Designing a minibinder against lumazine synthase

The target was 6,7-dimethyl-8-ribityllumazine synthase from Lawsonia intracellularis.

Target sequence: MGQLNVIEGHYDASGLRFAILASRFNDFVVDRLISGSIDCILRHGGTKENITIVRVAGAMELPLVCKKLSLTSKFDGIIILGAIIRGSTPHFDYVASEATKGVVNVSLQTDVPIGFGVLTTDTIEQAIERAGSKAGNKGSDATLAVLESIRVIQKIS

Starting binder: DEAARARLMAGARELAARAPTMSEDEAQAFLDDLEERFGGSEDGRDIIDMLKSYFKHVLRQRNQ

Structure prediction before any mutation:
Amino acid sequence: MGQLNVIEGHYDASGLRFAILASRFNDFVVDRLISGSIDCILRHGGTKENITIVRVAGAMELPLVCKKLSLTSKFDGIIILGAIIRGSTPHFDYVASEATKGVVNVSLQTDVPIGFGVLTTDTIEQAIERAGSKAGNKGSDATLAVLESIRVIQKIS
Amino acid sequence: DEAARARLMAGARELAARAPTMSEDEAQAFLDDLEERFGGSEDGRDIIDMLKSYFKHVLRQRNQ
């Protein structure tokens, strides 16, 4: 029965340092994603003193700044937040594809876990639905994934 | 409440569709109604606050 080797993480944020990198475009949604991320860290034992918030103009700026943050060695995890909404974001298809690919590329180049909390939706209300209360908030979800990833990677090493 | 959230999201869809042509008075009345019906929960308040901010965003775009 229990002969499988299983490596699992936990969600304890105590002692960990985080960067929350968030774009300003569609800030009415992104600000709620930031709140969800902060709340998730605090509910799991993190402290405000260990959270650094970095703002950039839009989703296209996220990959480069994320890479720079990862290279500082100051953070145990990085949470990337943004909102790309069809009709509200110029060149939607290009922005959504390139921002996503850029962050994935950075994550493969660094030992720092990166959580991807960038909403890509066809409508405003879809984005609002994913940025509401703690349940269903994409910022919170991305943060939880980072918390687990940090602890999984620690156990691998 | 799952039913309440579904009704609030239907209101959000209506506001999104009408916002480009809504007067500020119409939008305020719409948002006040949502707040009266759904503002008692944290989830409802969060969604309504985002809708208020979204309408301000739309107004700025209309004034370009």

All structures and effects on binding described here were computed, not measured in experiments.

The first mutant made the substitutions D49->S, S53->F and Y54->I in helix 3 of the starting binder, the initial reference. D49 had formed a salt bridge with target R32, S53 had touched target F28, and Y54 had lain against target F28 and I124. Predicted affinity was lower. No reliable binding pose emerged, so contacts could not explain why.

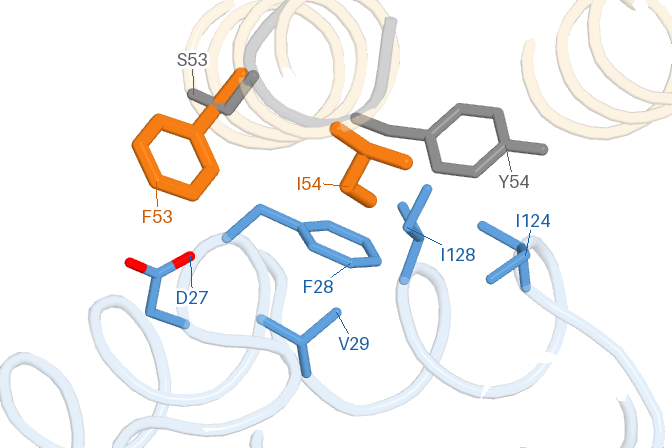
Y54->I and S53->F laid onto the starting pose near target F28 and I124, with old side chains gray, new ones orange and target residues blue. The close-ups each come from a single predicted structure, whose polar contacts are dashed; only those that persist from model to model count as bonds in the text.

The second mutant combined D46->N, M50->I and H57->Y, also in helix 3. D46 had grazed target R32, G132 and S133, M50 had rested on target R32, I128 and A131, and H57 had lacked a steady partner. Predicted binding was stronger, and this became the reference. N46 settled against target G132, I50 kept the methionine's partners, and Y57 reached target F28 and N26, hydrogen bonding to the latter. The larger aromatic ring may have extended the interface, though its contribution was not isolated.

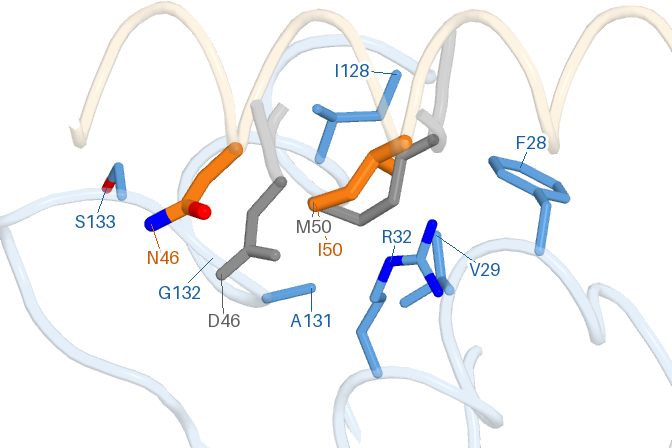
M50->I and D46->N beside target R32, I128, A131 and G132.

Next came R13->M and A16->E in helix 1, with D49->R. R13 had touched target E125, A16 had met target I124, and D49 had made a backbone hydrogen bond to target R32. The set was predicted to be strongly deleterious. The binder could not be placed reliably, but a carboxylate beside nonpolar target I124 and an arginine near target R32 were both plausible penalties.

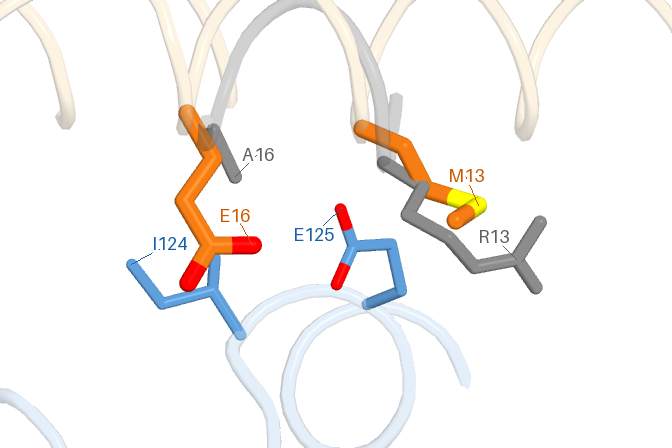
A16->E and R13->M beside target I124 and E125.

The fourth mutant carried M9->E, R13->Q and N46->D. In helix 1, M9 had spanned target E125 and E129 and R13 had met target E125, while N46 had touched target G132. Predicted affinity was much lower, with no dependable pose. Every substitution made the binder more negative, so repulsion from the target glutamates was a likely cause.

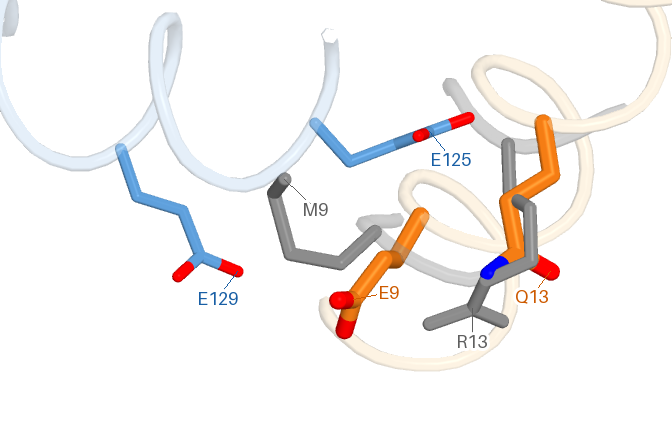
M9->E and R13->Q with target E125 and E129.

R5->I, in helix 1, was then paired with Y57->E. R5 had formed a salt bridge with target E129, and Y57 had engaged target N26 and F28. Predicted binding was weaker. I5 only brushed target E129, E57 found no steady partner, and binder R60 lost its salt bridge to target D27. Losing the charge pairs, the aromatic contact or both could have accounted for this.

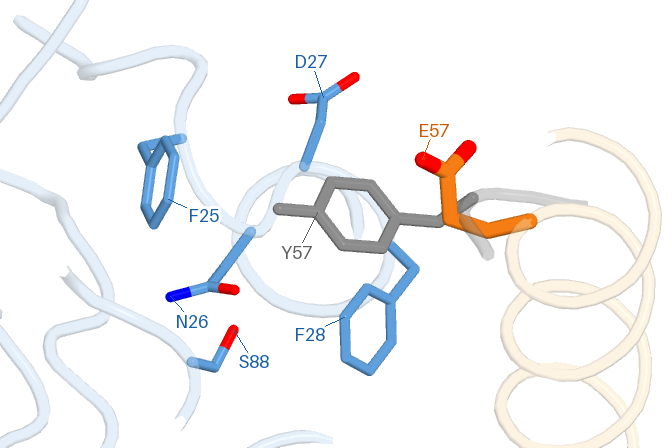
Y57->E near target N26, D27 and F28.

The sixth mutant introduced R13->K and A16->V, where the old residues had touched target E125 and I124, respectively. Predicted affinity was much higher, making this the new reference. Both positions kept their partners, while binder D43, I47 and I50 gained contacts with target S133, E129 and F28, respectively. Valine may have filled the space beside target I124 better than alanine while lysine preserved the positive charge, but their effects were not separated.

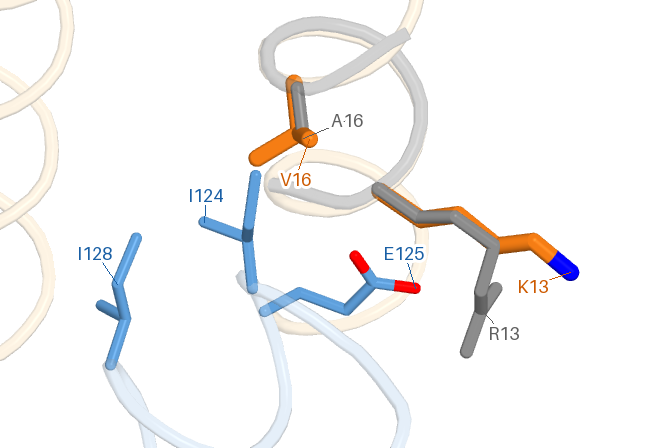
A16->V and R13->K beside target I124, E125 and I128.

A12->N and L51->W followed. A12, in helix 1, had lightly touched target E125, and L51, in helix 3, had leaned on target I128. This pair was predicted to be highly deleterious. No trustworthy pose was found; perhaps one or both sites lacked room for a larger side chain.

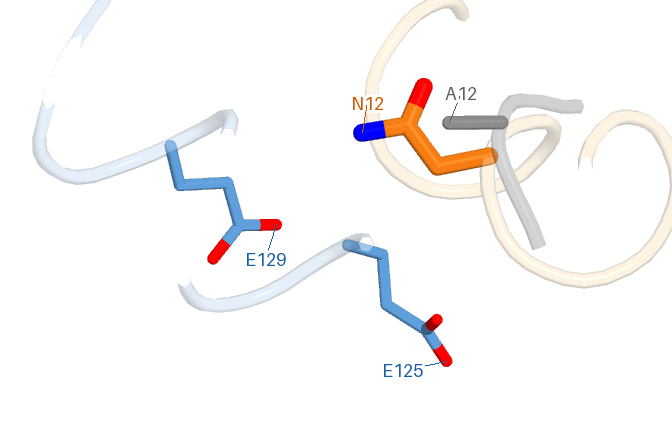
A12->N near target E125 and E129.

The eighth mutant comprised N46->E, I50->L and L51->F. In the reference, N46 hydrogen bonded to the backbone of target G132, I50 sat among target F28, R32, I128 and A131, and L51 met target I128. Predicted binding was far weaker, and the pose was uncertain. A glutamate side chain cannot donate a hydrogen bond as asparagine does, and the nonpolar replacements may have had unsuitable shapes.

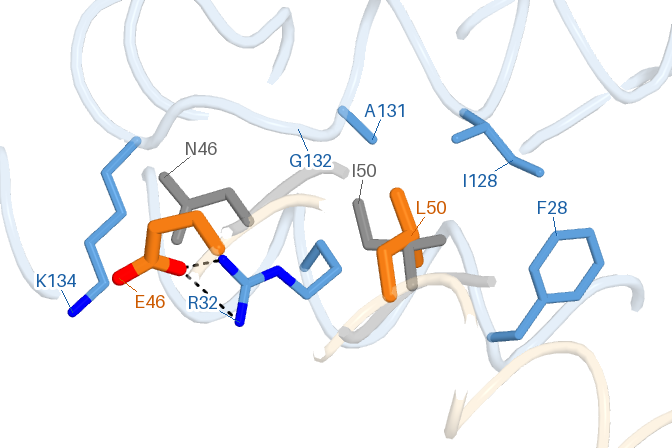
I50->L and N46->E among target F28, R32, I128 and G132.

Another mutant combined R5->A, V16->L and I50->T. R5 had paired with target E129 and hydrogen bonded to target S133, V16 had touched target I124, and I50 had covered the patch around target F28 and I128. Predicted affinity was much lower. Without a reliable pose, the loss of the arginine's bonds and a polar hydroxyl in that patch remained only possible explanations.

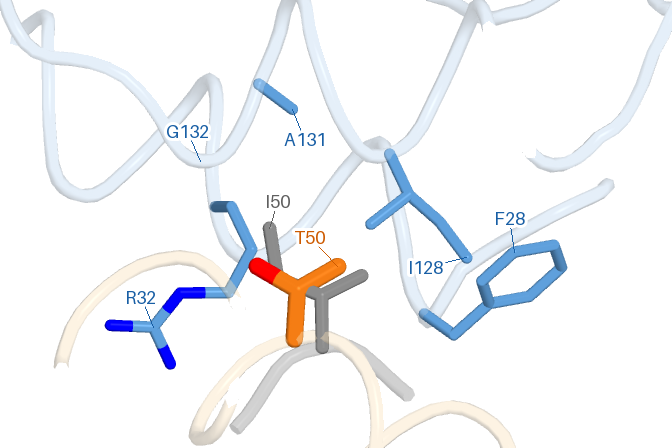
I50->T among target F28, R32, I128 and A131.

The tenth mutant made I47->A and R60->K in helix 3. I47 had lain against target E129 and G132, and R60 had formed a salt bridge with target D27. Predicted binding was much weaker. A47 merely grazed target I128, K60 held no steady contact, and binder R5 lost its hydrogen bond to target S133. Alanine probably left a gap, and keeping a positive charge at position 60 did not suffice to keep the bridge.

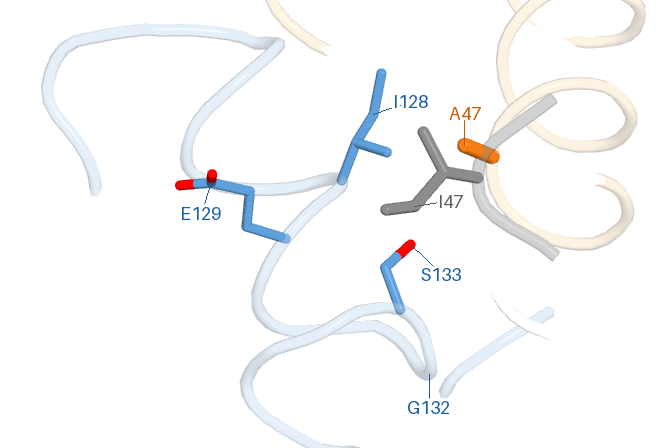
I47->A near target I128, E129 and G132.

N46->H, D49->N and Y54->H were tried together. N46 had bonded to the backbone of target G132, D49 had scarcely reached target R32, and Y54 had covered target F28, I124 and I128. The combination was predicted to be strongly deleterious and gave no convincing pose. Histidine may have been too small and polar to replace the tyrosine, or poorly shaped to replace the asparagine.

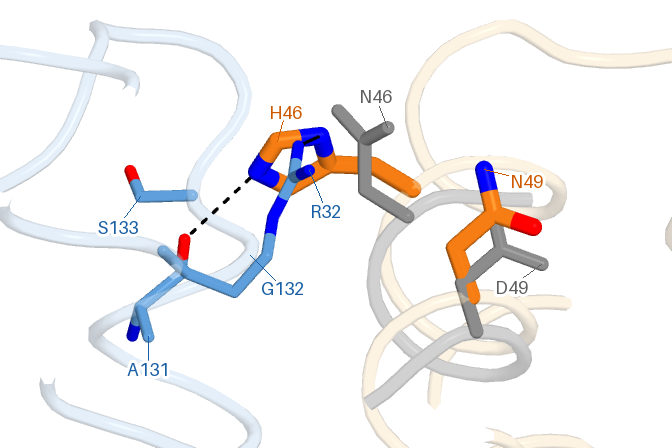
N46->H and D49->N beside target R32 and G132.

The twelfth mutant carried V16->I, N46->D and Y57->N, replacing residues that had contacted target I124, G132 and F28, respectively. Predicted affinity was far lower. Yet I16 touched target I124 and E125, D46 formed a salt bridge with target R32 and a hydrogen bond to target S133, and N57 hydrogen bonded to target D27 while touching target F28. These gains apparently failed to offset losing the bond to target G132 and the packing of binder I47 and L51. New polar bonds need not help, since polar groups must shed water to make them.

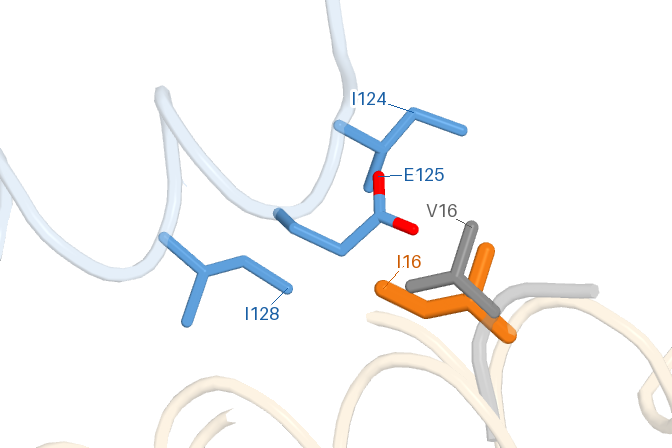
V16->I with target I124, E125 and I128.

Then came R5->K, N46->T and L51->Q. R5 had engaged target E129 and S133, N46 had bonded to target G132, and L51 had touched target I128. Predicted binding was much weaker. K5 kept the salt bridge, and T46 and Q51 retained their predecessors' packing partners, but the hydrogen bonds from positions 5 and 46 disappeared, as did one from binder D43 to the backbone of target K134. Those losses, or a polar amide against target I128, may have been responsible.

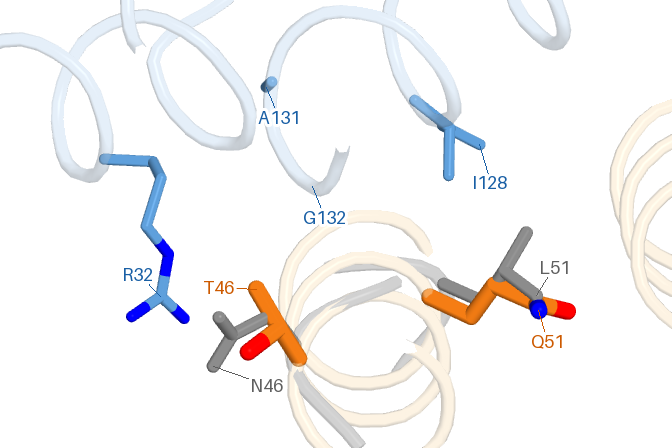
N46->T and L51->Q near target I128 and G132.

The fourteenth mutant brought G44->N, S53->A and Q61->K into helix 3. Of the old residues, only S53 had a steady partner, target F28. The set was predicted to be beneficial and became the reference. A53 still touched target F28, while N44 and K61 made no lasting target contact, so contacts did not explain the gain. Alanine might have suited both the helix and the nonpolar ring better than serine.

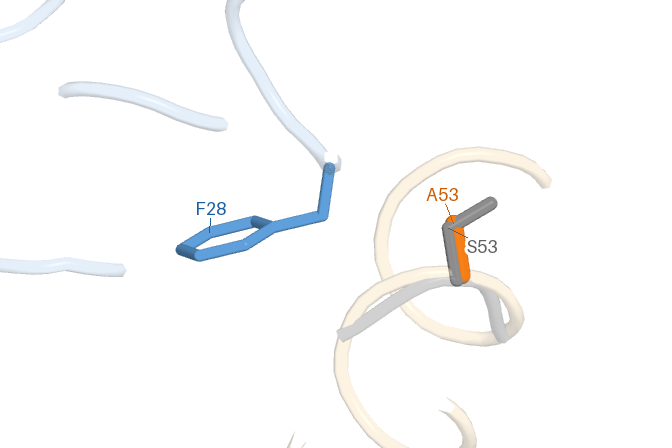
S53->A beside target F28.

V16->I was next combined with E42->K and L51->D. V16 had met target I124, E42 in helix 3 had formed a salt bridge with target K134, and L51 had rested on target I128. Predicted affinity was much lower, with no credible pose. Likely liabilities were a lysine facing another lysine and a carboxylate in a nonpolar site.

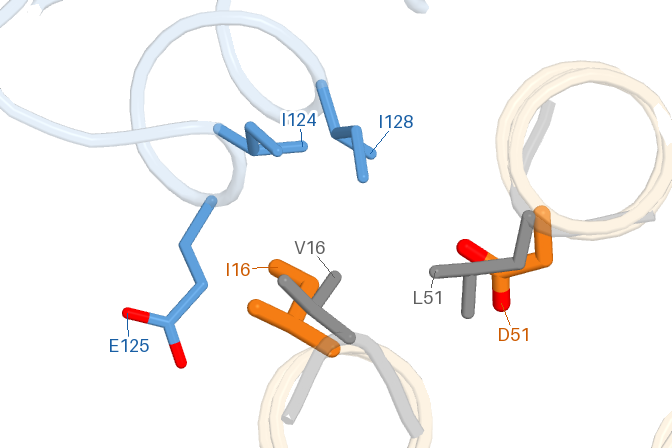
V16->I and L51->D near target I124 and I128.

The sixteenth mutant paired N46->F with R60->P. N46 had hydrogen bonded to target G132, and R60 had bridged to target D27. Predicted binding was far weaker, and the binder's placement was unresolved. Neither new side chain could make the old bond, and proline may also have disrupted the end of helix 3.

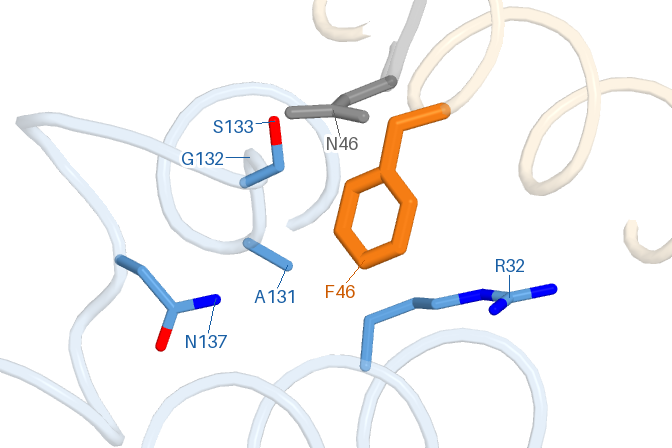
N46->F near target R32, G132 and S133.

The best design overall was the fourteenth mutant, with much higher predicted affinity than the start and a confidently modelled interface. It carried R13->K, A16->V, G44->N, D46->N, M50->I, S53->A, H57->Y and Q61->K.

Final binder: DEAARARLMAGAKELVARAPTMSEDEAQAFLDDLEERFGGSEDNRNIIDILKAYFKYVLRKRNQ

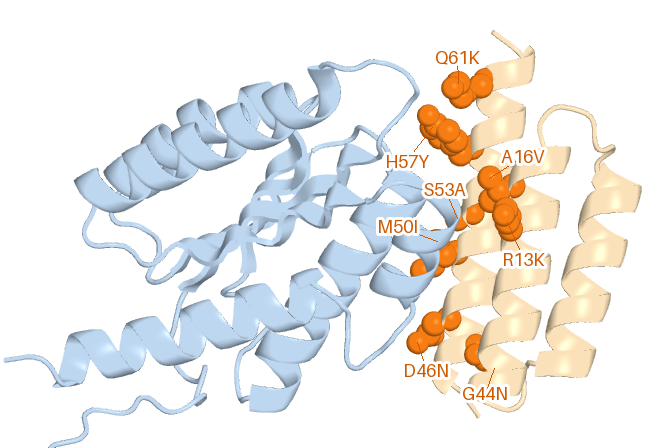
The whole final complex, with the target pale blue, the binder pale orange and side chains that differ from the start as orange spheres.

The predictions favored a closely fitted nonpolar surface over target F28, I124, I128 and A131. In the binder, this meant aliphatic V16, I50 and L51, a small A53, and aromatic Y54 and Y57, with M9 and I47 packing near target E129. Around that core, they favored a neutral amide at binder position 46, bonded to the backbone of target G132, and complementary charges: binder R5, K13 and R60 toward target E129, E125 and D27, and binder E42 toward target K134.

They disfavored mutants that added acidic residues to the contact face of helix 1, put polar or bulkier groups in the core, shortened I47, or replaced N46, R5 or R60, even with similar residues. Because every mutant changed several positions, these preferences remained inferences from combinations.